The target was the chemotaxis protein CheD from Archangium sp., or possibly one domain of it.

Target sequence: MKPAGGMEREAPAEPRAFFVYPGQLAASAEPRYYTTILGTCVSVCLFDPHAGVGGLNHYLLPYGTELTGPRYGNVALARLLREVLGHGAHREHLRAKVFGGMTSSRPMALHQDLGGGNVALALEWLSAAGIPILARDVGGHRGRKLLFHNQDGAAWVKHL

Starting minibinder sequence: MKIKLTKEQIEEILEDNKEEFKEMFKELKNPEKVIKSFLGFLGLKKEDRKVYFDKFGLYPDEE

Backbone model:
């Protein structure tokens, strides 16, 4: 796996990691590795490296309502922010990393650029929230395996 | 339906993400939970599930 960010430490060889399922999110004040696999879906990693609090989401569709839950990016982003703040993160220390959003390699995709739409939502939402994005590995035609350490925001990506 | 995706759009999403879903199912220790959550996430009805179970090689219990 390759580091995401300029000064990332080496990935642990066999981490005990919590898998974040599509349509789910997780956050903790306890040091944890989170892992997920991304095609057209996007994960936003949101963390406060000073407090050692962080988490991530895994959404497939950019827009929905609270009734649709966090499989929609607008809901998933708002809930992730609420979760990390609830665990003791400070708003002014929040940083983000953005992963996923593969585009279809098929000549005529019926769902249009779903991956691109999911990425655009993350970038626009984080910008509007005033949260700096420290790294991104988005778009392209290959899926990704992500490993994220919530305490310091370290992230590693393998293209599938 | 609560979701605006058509059946054709769902099938396109599954095909575009086929290898990623296969990798996800290979690495998970409890594939039945993933399958139930994932198929419900896409809005698939029970009668449509068999087609996609065959693609992923997994058949969850109905519990």
């Amino acid at each position: 796996m390759k580091p995401a960010g300029g000064m990332e430490r080496e990935a642990p060889a066999e981490p005990r990691a919590f898998f974040v399922y599509p349509g789910q999110l997780a956050a903790s004040a306890e040091p944890r590795y989170y892992t997920t696999i991304l095609g057209t879906c996007v994960s936003v990693c949101l963390f406060d490296p000073h407090a050692g609090v962080g988490g991530l989401n895994h959404y497939l569709l950019p827009y929905g309502t609270e009734l649709t839950g966090p499989r929609y990016g607008n809901v998933a982003l708002a809930r992730l922010l609420r979760e990390v703040l609830g665990h003791g993160a400070h708003r002014e220390h929040l940083r983000a990393k953005v992963f996923g959003g593969m585009t279809s390699s098929r000549p005529m995709a019926l769902h249009q650029d779903l991956g691109g739409g999911n990425v655009a939502l993350a970038l626009e939402w984080l910008s509007a929230a005033g949260i700096p994005i420290l790294a991104r590995d988005v778009g392209g035609h290959r899926g990704r395996k992500l490993l994220f350490h919530n305490q310091d925001g370290a992230a590693w990506v393998k293209h599938l | 339906m609560k979701i605006k995706l058509t059946k054709e759009q769902i099938e396109e999403i599954l095909e575009d993400n086929k290898e990623e879903f296969k990798e996800m199912f290979k690495e998970l220790k409890n594939p039945e939970k993933v399958i139930k959550s994932f198929l419900g996430f896409l809005g698939l009805k029970k009668e449509d599930r068999k087609v996609y179970f065959d693609k992923f090689g997994l058949y969850p219990d109905e519990e």

All structures and outcomes reported here were predicted by computation, and none was measured experimentally.

The first candidate introduced I3V+I13R+F41M into the binder. I3, in the N-terminal loop, had no steady contact, while I13 in helix 1 packed against target H111 and L114, and F41 in helix 2 against target L60 and R71. The result was a predicted loss, and no reliable binding pose emerged. A charged arginine beside target L114 may have been unfavorable, but its effect was not isolated.

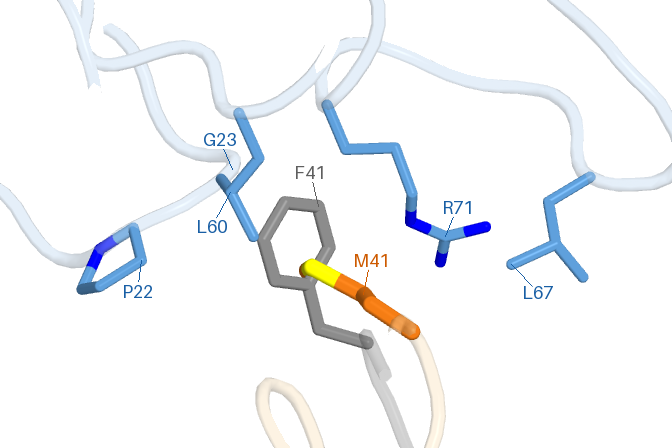
F41M near target P22, L60 and R71, with the old side chain gray, the new one orange and target residues blue. Dashes in these pictures mark polar contacts in a single prediction; some don't hold up in repeat predictions, and the text doesn't count them.

In E12K+E27W+L28M, the helix 1 residue E12 had lain against target R106 and A109 and hydrogen-bonded to the backbone of L110 and H111. In the loop between helices 1 and 2, E27 had formed a salt bridge with target K145, and L28 had touched target F19 and Y21. This candidate underperformed in silico and could not be placed with confidence. Removing acids from beside basic target residues was a possible cause.

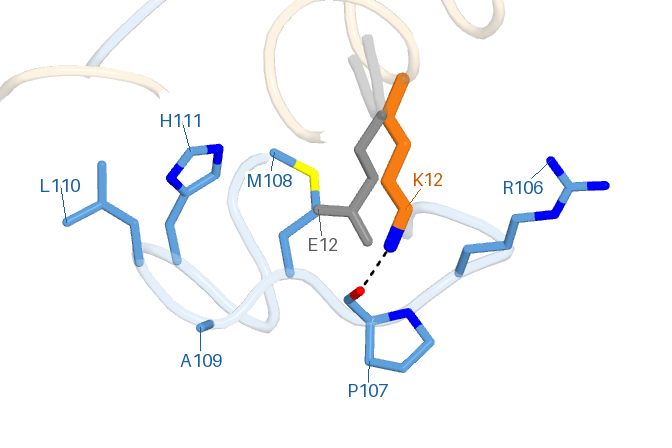
E12K beside target R106, A109, L110 and H111.

L28I alone changed the loop leucine resting on target F19 and Y21. It was predicted to boost binding and became the template for subsequent mutations. Isoleucine touched the same rings, so the contacts did not explain the gain.

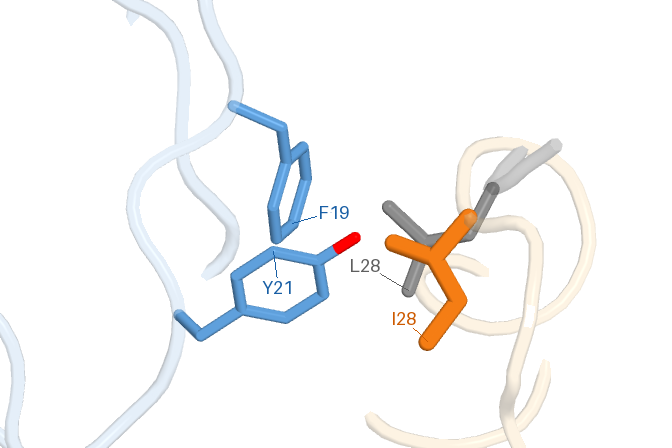
L28I with target F19 and Y21.

I3Y+L5F+E27Y placed aromatics in the binder's loops. In the template, I3 touched target L61, L5 had no steady partner, and E27 met target F19 and K145. The candidate outperformed in silico and was carried forward. Y3 packed against target L61, P62 and Y72 and hydrogen-bonded to the Y63 backbone, while F5 reached target L61 and L114. Y27 covered target F19, I37 and K145, exchanging the salt bridge for a hydrogen bond. Together, the rings probably buried more nonpolar surface.

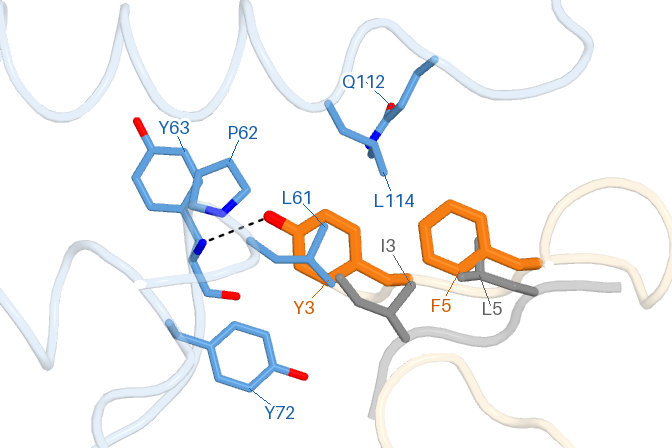
I3Y+L5F near target L61, P62, Y63, Y72 and L114.

K4E+V34A+G40K altered loop residue K4 and helix 2 residues V34 and G40, of which only V34 had a steady contact, with target Y21. A large predicted loss followed. A34 still touched Y21, and E4 and K40 found no partners. Elsewhere, binder Y3 lost its hydrogen bond to target Y63, binder E12 its salt bridge to target R106, and binder N17 its packing on target T40, suggesting an indirect disturbance of the fit.

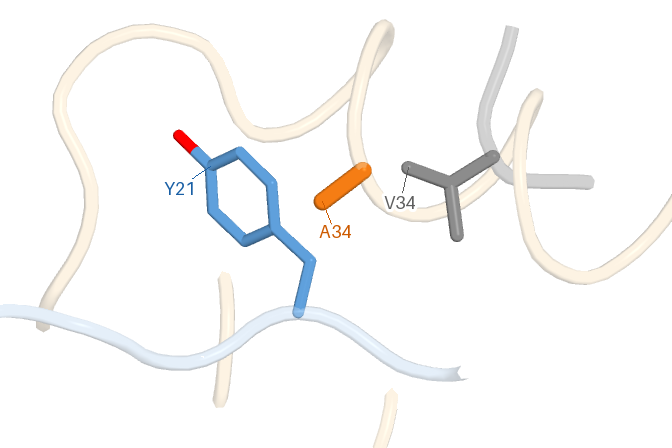
V34A beside target Y21.

V34A+K36M+K46E paired the same change beside target Y21 with mutations of noncontacting lysines in helices 2 and 3. It was predicted to diminish binding. A34 kept its contact and the other new residues made none, leaving the loss unexplained.

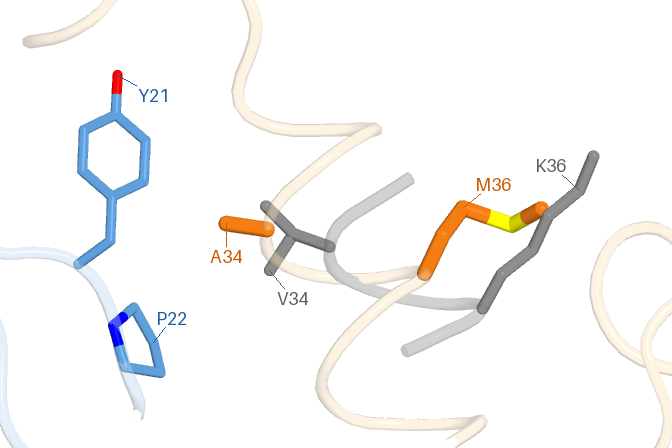
V34A+K36M with target Y21 and P22.

I28P replaced the loop isoleucine lying on target F19 and Y21. The candidate underperformed in silico. Proline only grazed Y21, and binder Y27 stopped packing against target K145. Binder K29 gained a backbone hydrogen bond to target Y21 and binder V34 reached target P22, but in this template these apparently did not compensate.

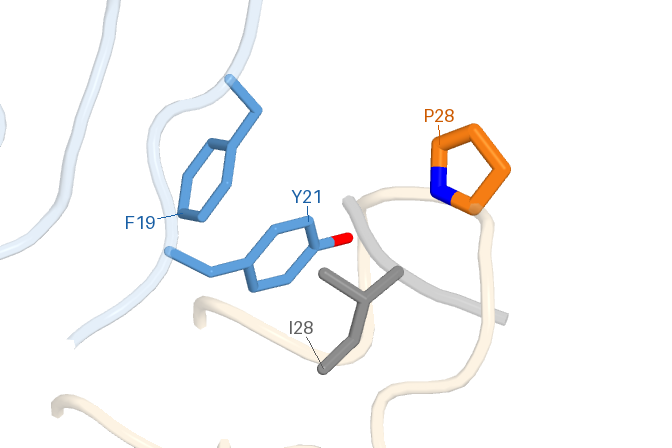
I28P next to target F19 and Y21.

D16G+E23L+K29N was tested next. In helix 1, D16 hydrogen-bonded to target S104 and H111 and formed a salt bridge with R106, and E23 touched target I37 and L160. Loop residue K29 brushed target Y21. Predicted binding fell sharply, with no dependable pose. Glycine could not supply the aspartate's polar bonds and may have weakened the helix, although the other mutations could have contributed.

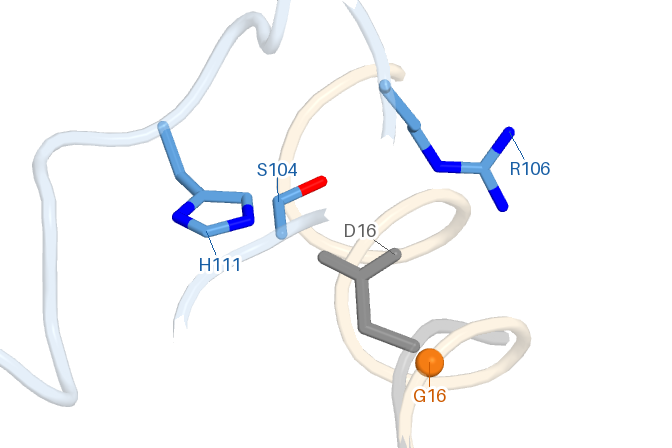
D16G, laid onto the template's pose, with target S104, R106 and H111.

F25I+I28P+N30G again replaced the isoleucine on target F19 and Y21, along with noncontacting F25 in helix 1 and N30 at the start of helix 2. This gave a predicted gain and a new template. I25 made no steady contact, and P28 and G30 only skimmed target Y21. However, binder Y27 and K33 now packed on that ring in place of V34, and binder S37 hydrogen-bonded to the target P22 backbone. Since proline alone had underperformed, its neighbors' mutations may have let the loop settle differently.

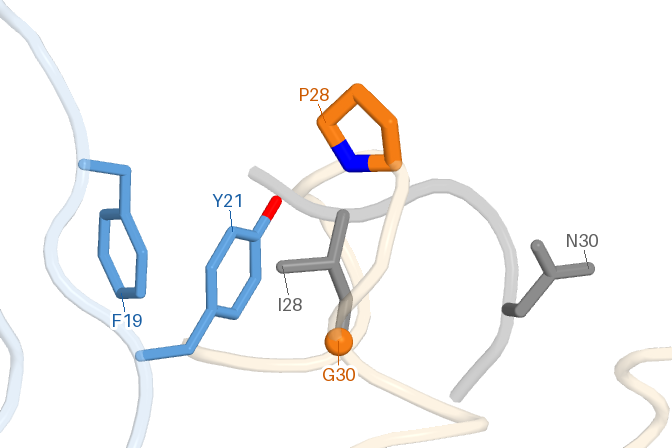
I28P+N30G near target F19 and Y21.

F5S+D16E+E20I changed loop residue F5, on target L61 and L114, and helix 1 residues D16, bonded to target S104 and R106, and E20. The latter lay against target I37, G39 and M102 and hydrogen-bonded to the G143 backbone. The predicted loss was large. S5 had no steady contact, E16 gave up the aspartate's bonds, and I20 packed on target I37, L38 and G39 without a hydrogen bond. Any of these losses could have mattered.

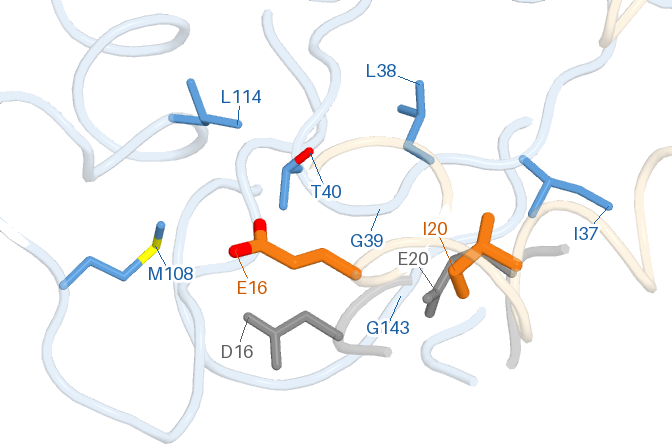
E20I+D16E with target I37, G39, T40, L114 and G143.

V34A was then tested alone, at a helix 2 position that now lacked a steady contact. It underperformed in silico. A34 reached target P22, but binder F38 lost contact with that proline and binder S37 lost its hydrogen bond to target R71. The smaller side chain may have shifted helix 2 unfavorably in this template.

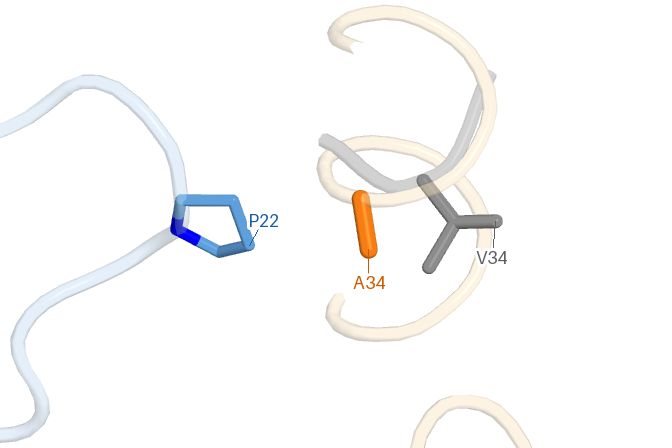
V34A beside target P22.

E20W+Y27Q+K33M replaced the helix 1 glutamate bonded to target G143, the loop tyrosine contacting target F19, Y21 and K145, and a helix 2 lysine on target Y21. It was predicted to diminish binding greatly. W20 packed on target P22 and I37 through G39, bonding to the I37 backbone instead of G143. Q27 lost the K145 bond, and M33 stayed on Y21. Binder N17 also separated from target T40, possibly because the bulky tryptophan displaced helix 1.

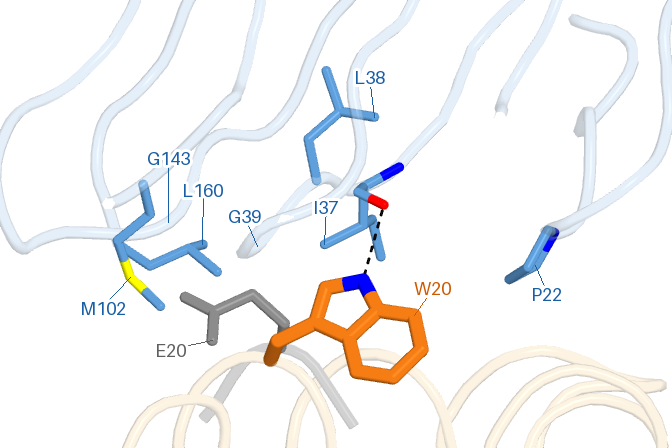
E20W among target P22, I37, G39, M102 and G143.

K4Q+E12D+L42V involved noncontacting K4, helix 1 residue E12, then only grazing target R106 and M108, and helix 2 residue L42, which brushed target L61. The outcome was a predicted loss, even though D12 formed a salt bridge with target R106 and bonded to the L110 backbone. Q4 and V42 had no steady partners. Lost contacts between binder E23 and target L160, and binder S37 and target R71, may have outweighed the new bonds.

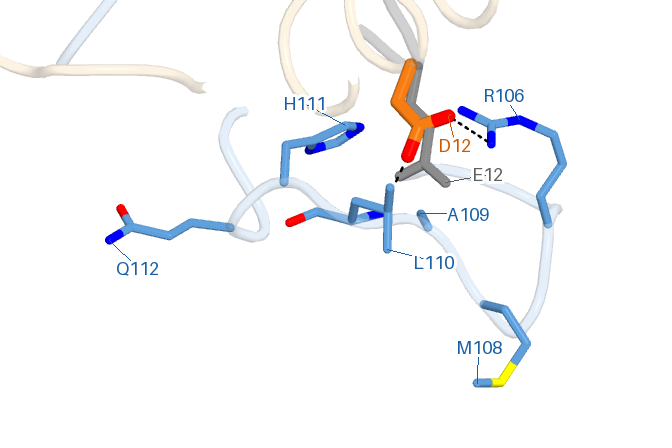
E12D with target R106, M108 and L110.

V34A+G40K+F41G remodeled helix 2, where V34 and G40 had no steady contacts and F41 packed against target L60, L61, R71 and Y72. The candidate outperformed in silico and became the template. A34 touched target P22, K40 lay against target R71 despite their like charges, and the G41 backbone hydrogen-bonded to target Y72. V34A and G40K had each appeared in losing candidates, so removing the phenyl ring may have allowed a closer approach, though F41G was never tested alone.

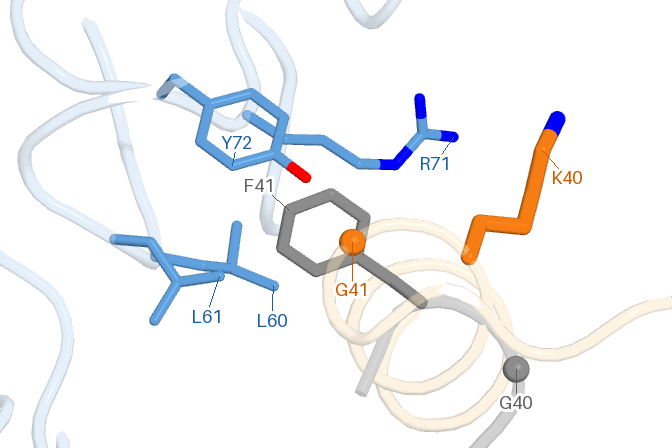
F41G+G40K near target L60, L61, R71 and Y72.

G57L+L58K+P60L changed helix 3 residues with no steady target contact. It was predicted to boost binding and was retained. The new residues also stayed clear of the target, while binder D16 gained packing on target R106, binder F38 regained target P22, and binder Y3 lost target P62. Replacing glycine and proline, both poor helix formers, may have steadied the fold.

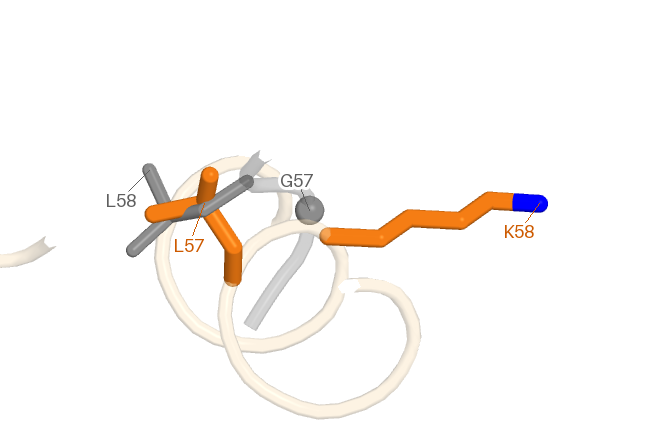
G57L+L58K, with no target residue close enough to be drawn.

K40E reversed the charge of the helix 2 lysine lying against target R71. Predicted binding was essentially unchanged, and the template stood. E40 formed a salt bridge with R71, but solvent exposure may have made either charge unimportant there.

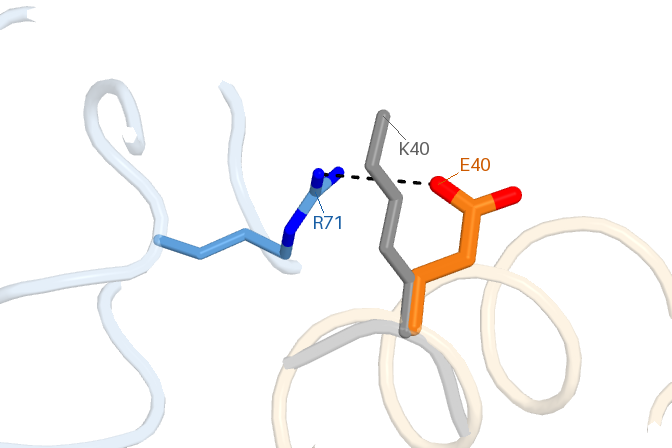
K40E beside target R71.

D16E+Y27E+S37Y replaced helix 1 residue D16, bonded to target S104, R106 and H111, and loop residue Y27, on target F19, T35, I37 and K145. In helix 2, S37 had hydrogen-bonded to target P22 and R71. The candidate underperformed in silico. E16 merely packed on target S104, E27 touched target F19 and Y21, and Y37 made only glancing contacts. The hydrogen bonds at these positions were gone, suggesting that they depended on side-chain length and shape.

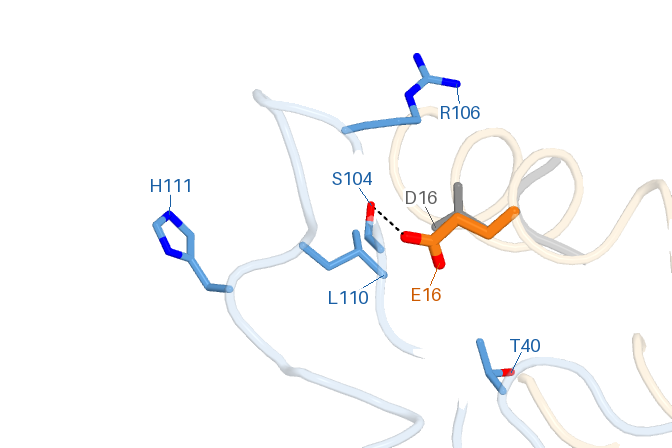
D16E with target S104, R106 and H111.

Y3I+Y27R+K40G removed the loop tyrosine on target L61, Y63 and Y72, the loop tyrosine spanning target F19 to K145, and the helix 2 lysine on target R71. A large predicted loss resulted. I3 and G40 had no steady contacts, and R27 kept only target F19. Lost aromatic packing was a likely cause, perhaps compounded by repulsion between R27 and target K145.

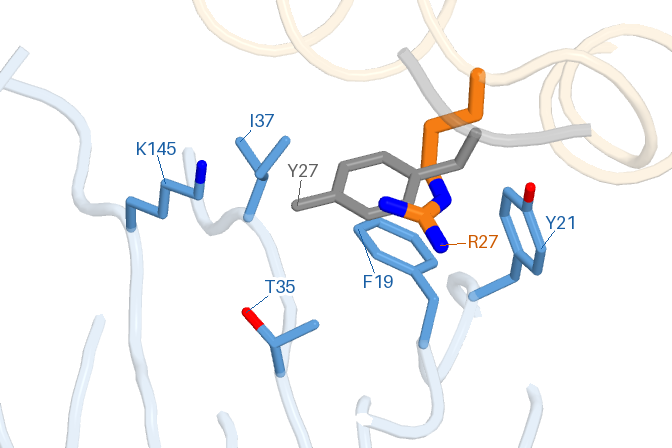
Y27R near target F19, Y21, T35, I37 and K145.

The best design was the template established by G57L+L58K+P60L, which also carried I3Y+L5F+F25I+E27Y+L28P+N30G+V34A+G40K+F41G relative to the start. It far outperformed the starting design in silico, with a confidently predicted interface.

Final minibinder sequence: MKYKFTKEQIEEILEDNKEEFKEMIKYPKGPEKAIKSFLKGLGLKKEDRKVYFDKFLKYLDEE

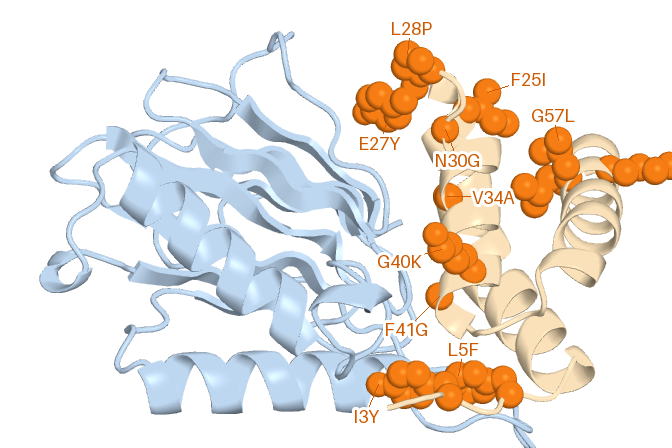
The final complex, with the target pale blue, the binder pale orange and side chains that differ from the start shown as orange spheres.

Overall, the predictions favored a polar helix 1 flanked by aromatic loop residues, although most evidence came from combined mutations. In that helix, D16 engaged target S104, R106 and H111, N17 bonded to target T40, and E20 bonded to target G143, while nonpolar I13 and M24 covered target L114 and the F19, P22 and I37 patch, respectively. The preferred aromatics were Y3 and F5 around target L61, and Y27 between target F19 and K145. Helix 2 fared best with small residues at 37 and 41 and with F38 on target P22, C41 and L60, while position 40 accepted either charge. The predictions disfavored candidates that lengthened or removed D16, made position 20 hydrophobic, put positive charge at 12, 13 or 27, or dropped the loop aromatics. P28 and A34 were favored only alongside neighboring mutations, and a new salt bridge did not by itself ensure a predicted gain.